# Side-chain swaps in a minibinder against a Metallibacterium dehydratase

Target sequence: MSAQVLRSTLCVAPTHACLAGHFPGRPLVPAVLLLDALAGLLETRGQRMLGLSEAKFLAPLLPGEHAALEIVAIDAAQWRFHIIRADTLIACGRVRVAPA

Starting binder sequence: SRKYKVKFRPKGAKETIEEIFEEEVLLMIVLGATDFYSKNGHLSPEEFKRKFDEFLEEAREYFGSFLSEESVEAIIQLLKALFYVYEELIVRQ

In silico complex, binder last:
């Protein structure tokens, strides 16, 4: 299989309901939203996410910021992902998958 | 069954939590969190908080039926971290 990087963009609206209720200061995009976007992108490649074999969440993403979500297959059972805002790595790791 | 070491620090926590989860348990946590978000992410902040508290109580009851109190507390803290902040969230086999 070719090692082509597949890319999607992610931007969470500043008015997203779950952002406002739990952070009286500046809200941050929570990990669950990043993982949900990852699962969605994997589905476009016919893959269902079974779990995380490695994940690092390294920097915050603010509402209204645009990030690139990139995935590439390692083999039939695992994909690598990166979430990048401009030149800042937000998150990266590997996910276990199965055909959907 | 595979086991995963999860290292995380919820926003506002003074210390990093480290816990080992069975693969099936970690999958339930991640899928449960994303399912909860899919169904409730649109709610007002007050309604979301109420629903989230109910979700955590349900998770505590479910996992408490077969895991130690210490493990259940770690699961609850991880669920909170997935929704609030990840100053550090590392998962590895």
């Amino acid at each position: 299989m070719s090692a082509q990087v597949l890319r999607s963009t992610l931007c969470v609206a500043p008015t997203h309901a779950c952002l406002a209720g739990h952070f009286p200061g500046r809200p941050l995009v929570p990990a669950v939203l990043l993982l949900d976007a990852l699962a969605g992108l994997l589905e476009t490649r016919g893959q269902r996410m079974l779990g995380l074999s490695e994940a690092k969440f390294l920097a915050p993403l603010l509402p209204g910021e645009h990030a690139a979500l990139e995935i590439v297959a390692i083999d039939a059972a695992q994909w690598r992902f990166h979430i990048i805002r401009a030149d800042t790595l937000i998150a990266c790791g590997r996910v276990r998958v199965a055909p959907a | 069954s595979r086991k995963y070491k999860v290292k995380f620090r919820p926003k506002g926590a003074k210390e990093t939590i480290e816990e080992i989860f069975e693969e099936e348990v970690l999958l339930m946590i991640v899928l449960g969190a994303t399912d909860f978000y899919s169904k409730n992410g649109h709610l007002s902040p007050e309604e979301f908080k109420r629903k989230f508290d109910e979700f955590l109580e349900e998770a505590r009851e479910y996992f408490g039926s077969f895991l130690s109190e210490e493990s259940v507390e770690a699961i609850i803290q991880l669920l909170k971290a997935l929704f609030y902040v990840y100053e550090e969230l590392i998962v590895r086999q």

The target was a dehydratase from Metallibacterium, and the binder was a minibinder of 93 residues. In the starting model, binder helix 1 ran along the target helix carrying Val32, Leu35 and Asp36, and binder helix 2 lay near target Gly21 and His22. The end of binder helix 3 met target Ala31 and Val32, while binder strand 3 paired with the target strand at Ala55 and Phe57.

All structures and binding effects described here were predicted by computation, and none was measured in a laboratory. Each candidate was compared with the reference, meaning the best design up to that point.

## Helices 1 and 2

The binder with A33M was predicted to underperform the reference. Binder Ala33, in helix 1, had only grazed target Val32, and with methionine there the binder could not be placed on the target with confidence. The position probably had too little room for a long side chain, and alanine was retained.

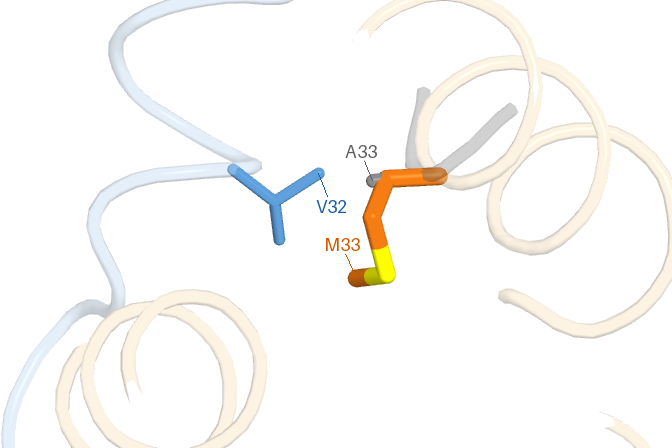
A33M beside target Val32, with the variant laid onto the reference pose, the old side chain in gray, the new one in orange and the target in blue. In every panel, a dashed line is a polar contact in that particular model; some don't hold up in repeat predictions, and the text doesn't count them.

With L26M, F48Y and I90V together, the modelled hold of the binder on the target was essentially unchanged. Binder residue 26 lost a marginal contact with target Leu52, and residue 48 exchanged packing against target His22 for a light touch on Cys18. Binder Val90 rested against target Lys56, as isoleucine had. Elsewhere, binder Tyr4 gained a hydrogen bond to the backbone of target Leu52, and binder Gln93 met target Ser53. Gains and losses may have cancelled, and none of the swaps was kept.

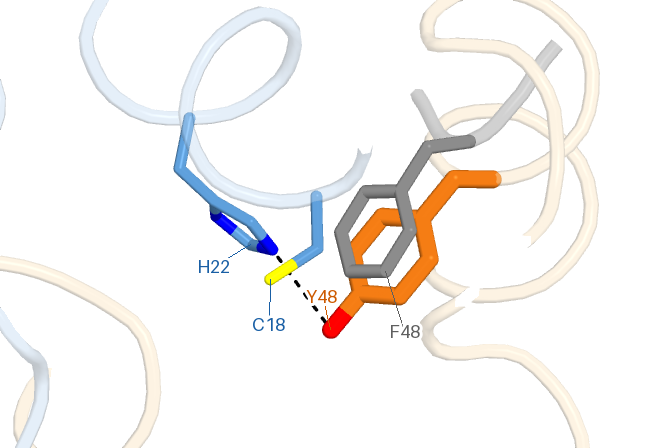
F48Y with target Cys18 and His22.

As a variant of the reference, K49Y was predicted to be an equally effective binder. In binder helix 2, Lys49 had only brushed target His22, whereas tyrosine lay against target Gly21 and His22 and hydrogen-bonded to their backbone. The contacts did not explain why this closer fit brought no benefit. The swap was not carried forward.

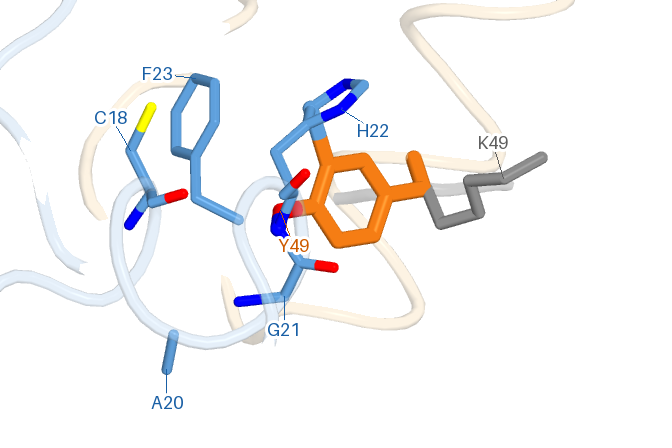
K49Y near target Gly21, His22 and Phe23.

Carrying T34I, the binder bound better than the reference in the prediction. Thr34, in binder helix 1, had rested on target Leu35. Isoleucine kept that contact and extended it to target Asp36, while binder Pro45 gained contact with target His22. Isoleucine is branched like threonine but larger and wholly nonpolar, so it plausibly covered this face of the target helix more fully. This candidate became the reference.

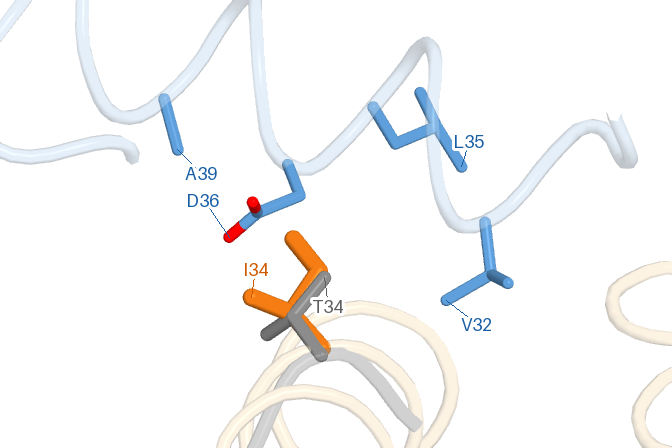
T34I facing target Val32, Leu35, Asp36 and Ala39.

## The nonpolar surface from target Val32 to Leu52

Introducing F83N into the binder sharply lowered its predicted affinity for the target. Phe83, at the end of binder helix 3, had sat against target Val32, and the asparagine variant had no reliable bound arrangement. A small polar amide was probably a poor substitute for an aromatic ring on this nonpolar surface. Phenylalanine stayed.

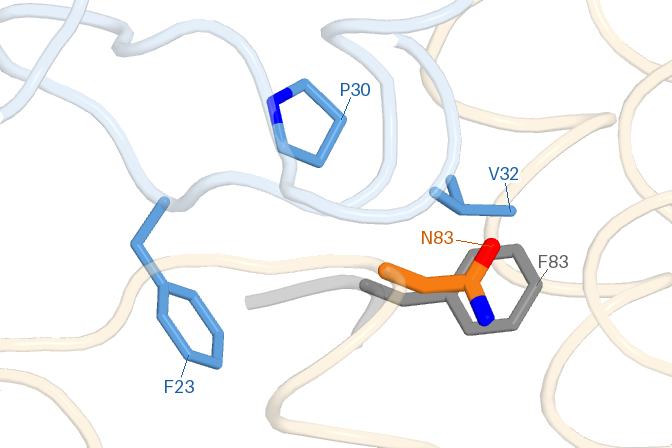
F83N with target Phe23, Pro30 and Val32.

With V30E, the computed hold of the binder on the target loosened greatly. Val30, in binder helix 1, had made light contact with target Leu35, Met49 and Leu52, and glutamate left the placement of the binder uncertain. The likely cause was the cost of burying a carboxylate among hydrophobic side chains that could not offset its charge. The swap was dropped.

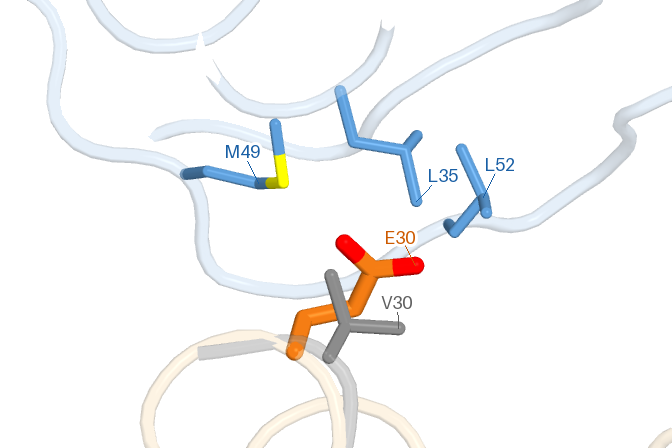
V30E laid onto the reference pose, with target Leu35, Met49 and Leu52.

The V30I variant was modelled as about as effective a binder as the reference. Isoleucine settled more firmly against target Leu52 than valine had, while binder Pro45 lost its contact with target His22. Taken with the glutamate result, this suggested that nonpolar character mattered more here than a small change in size. Valine was retained.

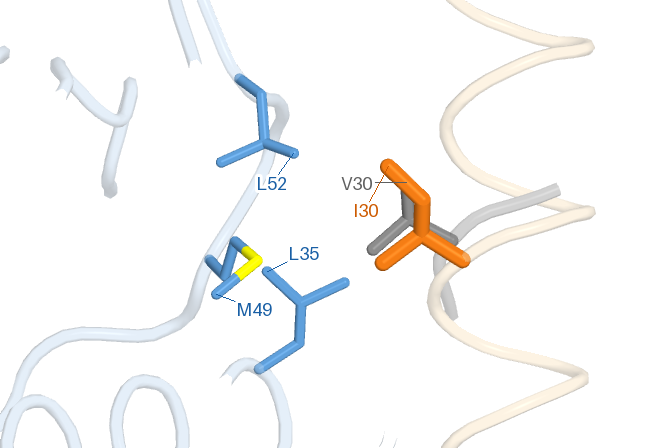
V30I with target Leu35, Met49 and Leu52.

## The end of helix 1 and the following loop

Carrying L43K, the binder was expected to bind like the reference. Binder Leu43, in a loop, had hydrogen-bonded through its backbone to target His22, whereas lysine only skimmed target Ala17. That hydrogen bond apparently contributed little, and the reference stayed as it was.

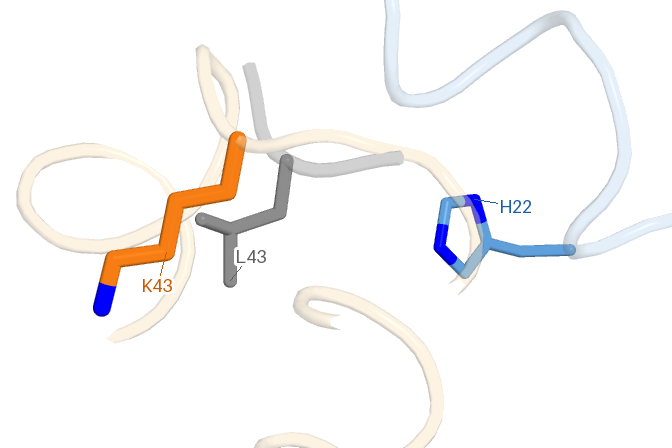
L43K near target His22.

Introducing S38R into the binder raised its predicted affinity by a large margin. Ser38, in binder helix 1, had made no lasting contact with the target. Arginine lay against target Asp36 and formed salt bridges with both Asp36 and Glu43, although binder Pro45 no longer rested on target His22. The long, positively charged side chain appeared to reach an acidic patch that serine could neither touch nor complement. The candidate, now carrying T34I and S38R, became the reference.

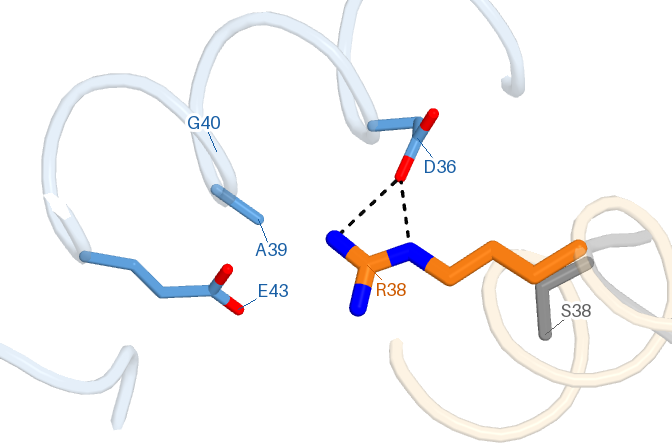
S38R facing target Asp36, Ala39, Gly40 and Glu43.

## Helix 3 and strand 3

The binder with F83K fell far short of the reference in the prediction. Where binder Phe83 had covered target Val32, the lysine variant yielded no dependable model of the complex. Lysine has a longer hydrocarbon stem than asparagine but fared poorly too, consistent with a site that disfavored polar and charged groups. It was not kept.

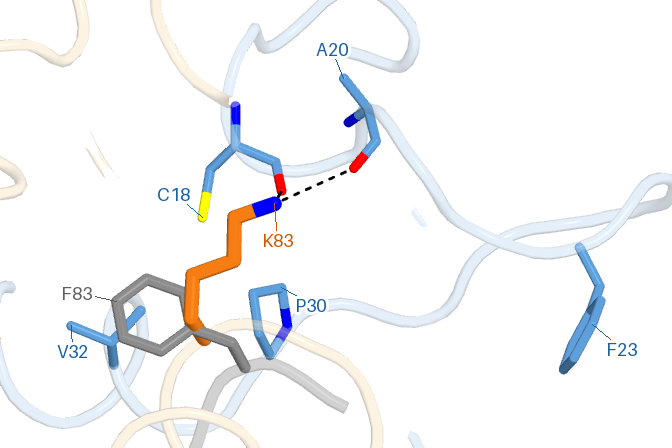
F83K with target Cys18, Ala20, Phe23, Pro30 and Val32.

With L82K, the modelled hold on the target became much looser. The backbone of binder Leu82, in helix 3, had hydrogen-bonded to the backbone of target Ala31 and Val32. With lysine the binder shifted, and only the bond to Val32 remained. Binder Tyr37 gained contact with target Val32, but binder Val85 left target Phe23 and Leu28, and binder Tyr86 left target Ala31. The leucine side chain probably helped to seat the helix end and the following loop, even though its main contacts came from the backbone. Leucine was retained.

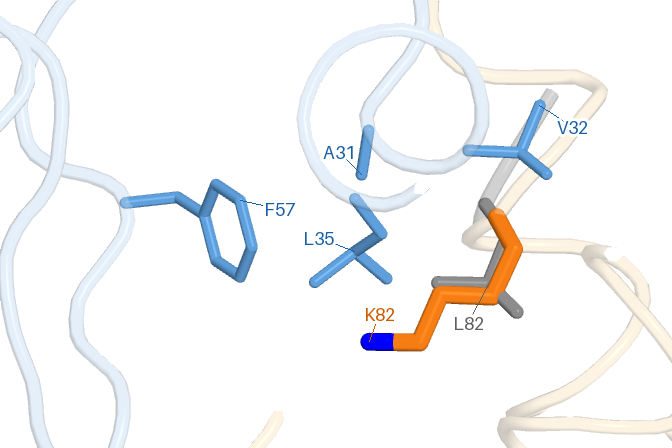
L82K with target Ala31, Val32, Leu35 and Phe57.

As a variant of the reference, V91Y was predicted to be a far weaker binder. Val91, in binder strand 3, had both rested against target Ala55 and paired with its backbone. Tyrosine touched target Leu52, Glu54 and Ala55, but the backbone bond disappeared, as did the one between binder Gln93 and target Ser53. Binder Arg2 and Val85 also lost contact with target Arg96 and Phe23, respectively. The bulky ring seemed to pry the paired strands apart, and the swap was discarded.

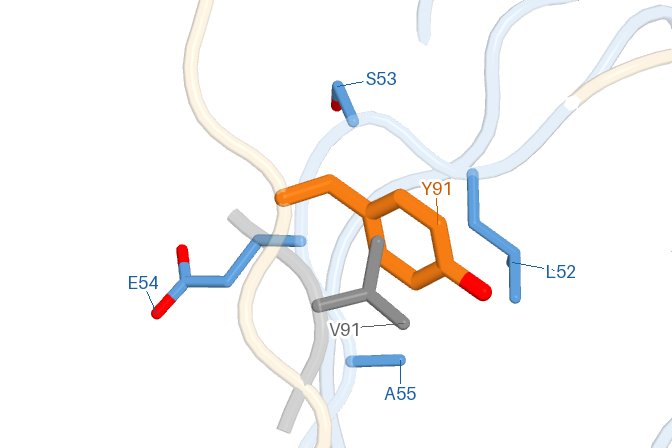
V91Y along target Leu52, Ser53, Glu54 and Ala55.

Carrying F83L, the binder was computed to bind worse than the reference. Leucine preserved the contact with target Val32, and binder Tyr37 came to rest on that residue too. The loss was milder than those seen with asparagine and lysine, suggesting that a nonpolar side chain met part of the requirement and the larger ring filled the site better. Binder Phe83 again stayed.

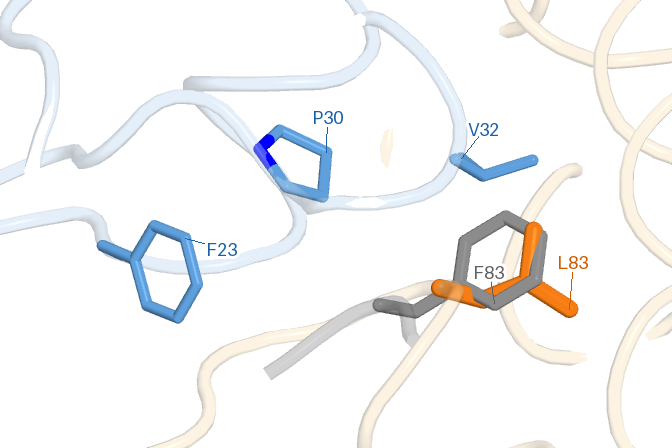
F83L with target Phe23, Pro30 and Val32.

## The helical face of the binder

Introducing R38A greatly lowered the predicted affinity of the binder. Alanine had no stable contact with the target, so the salt bridges to target Asp36 and Glu43 were gone. Binder Arg2 also parted from target Arg96, and binder Val85 from target Phe23. Both alanine and serine thus ranked well below arginine, supporting the inference that reach and positive charge mattered here. Arginine was retained.

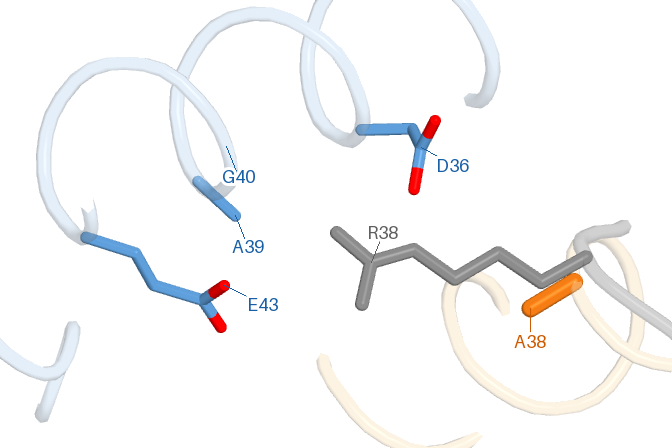
R38A facing target Asp36, Ala39, Gly40 and Glu43.

The binder with F48M matched the reference in the prediction. In this reference, binder Phe48 had no persistent target contact, while methionine reached from helix 2 to target Cys18. The added contact seemed to be worth little, and the swap was not adopted.

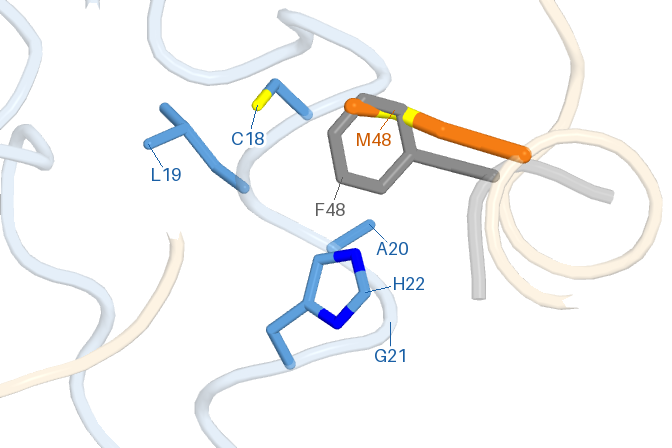
F48M beside the target segment from Cys18 to His22.

With E23S, I34Y and P45Y together, the predicted hold on the target loosened severely. In the reference, binder Glu23 had formed a salt bridge with target Arg96, binder Ile34 had covered target Leu35 and Asp36, and binder Pro45 had just reached target Gly21. The variant could not be positioned reliably. Loss of the charge pair or crowding by either tyrosine could have been responsible, but the effects could not be separated. All three swaps were dropped.

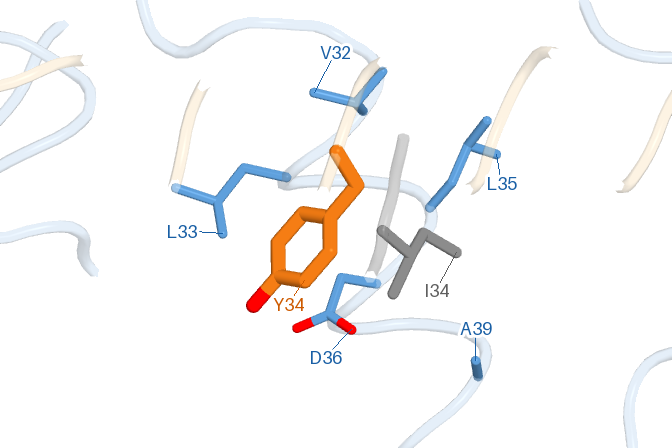
I34Y with target Val32, Leu33, Leu35, Asp36 and Ala39.

## The target strands and the adjoining helix

The I90E variant was modelled as a stronger binder than the reference. Glutamate, in binder strand 3, lay against target Lys56 just as isoleucine had. Binder Glu23 gained contact with target Gly51, and binder Gln93 lost its backbone hydrogen bond to target Ser53. A negative charge beside the lysine may have supplied an attraction that isoleucine and the earlier valine lacked, although no salt bridge was seen. This candidate became the reference.

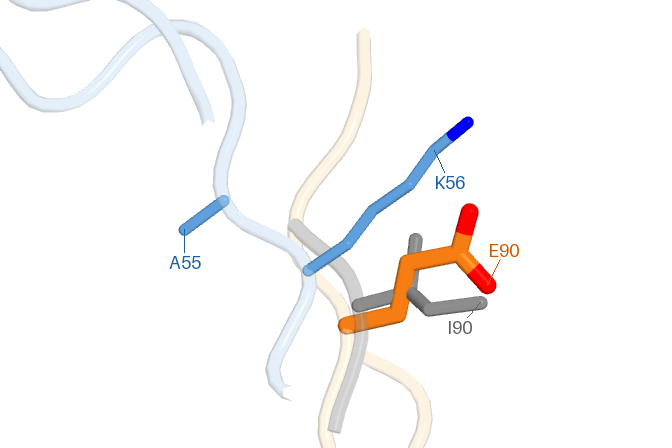
I90E beside target Ala55 and Lys56.

Carrying L27F, A33S and Y37L, the binder was predicted to bind better than the reference. All three swaps lay in helix 1. Binder Leu27 had contacted target Met49 and Leu50, whereas phenylalanine spread over target Leu50, Gly51 and Arg96. Binder Ser33 grazed target Val32, as alanine had. At binder position 37, leucine gave up the tyrosine's hydrogen bond and packing with target His16, kept target Leu33 and Asp36, and added Val32.

Other contacts moved as well. Binder Leu31 met target Leu50, and binder Phe48 turned from target His22 to Ala17 and Cys18. Binder Glu23 and Tyr84 lost contact with target Gly51 and Phe23, respectively. Better nonpolar packing along helix 1 was a plausible explanation, but no single swap could be credited. All three were carried into the new reference.

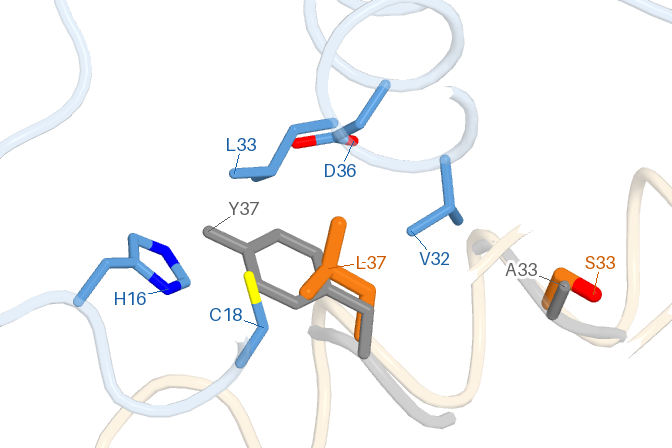
Y37L and A33S with target His16, Cys18, Val32, Leu33 and Asp36.

Introducing F27Y into the binder left its computed affinity about the same. Tyrosine kept the ring's contacts with target Leu50 and Gly51 but not with Arg96. Meanwhile, binder Gln93 gained a hydrogen bond to target Arg96, and binder Val91 reached target Leu52. Either aromatic ring appeared to suit the position, and phenylalanine was retained.

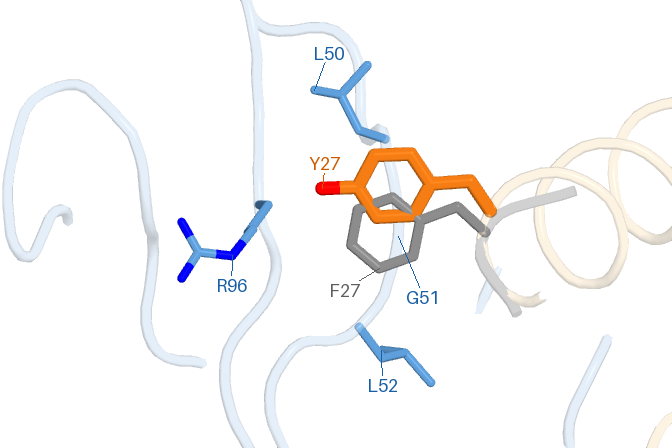
F27Y with target Leu50, Gly51, Leu52 and Arg96.

## The whole interface

The best design carried L27F, A33S, T34I, Y37L, S38R and I90E. It was predicted to bind far better than the starting binder, and its interface was modelled with confidence.

Final binder sequence: SRKYKVKFRPKGAKETIEEIFEEEVLFMIVLGSIDFLRKNGHLSPEEFKRKFDEFLEEAREYFGSFLSEESVEAIIQLLKALFYVYEELEVRQ

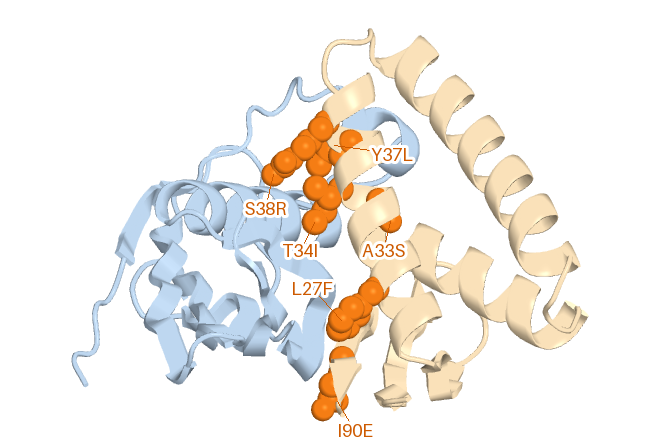
The final complex, with the target in pale blue, the binder in pale orange and the side chains that differ from the start as orange spheres.

The predictions favored a nonpolar center over target Val32 and Leu35, flanked by complementary charges. In that center, the binder did best with phenylalanine at position 83, leucine at 82, isoleucine at 34, and valine or isoleucine at 30. Among the charges, binder Arg38 opposite target Asp36 and Glu43 had the clearest support, followed by binder Glu90 beside target Lys56. A compact valine at binder position 91 preserved the backbone pairing with the target strand.

An aromatic ring at binder position 27, a small residue at 33 and leucine at 37 were favored as a group. The salt bridge from binder Glu23 to target Arg96 persisted but was never tested alone, and swaps at binder positions 43, 48 and 49 made little difference. The predictions argued against polar or charged side chains at binder position 83, charges at 30 or 82, bulky residues at 33 or 91, and short side chains at 38.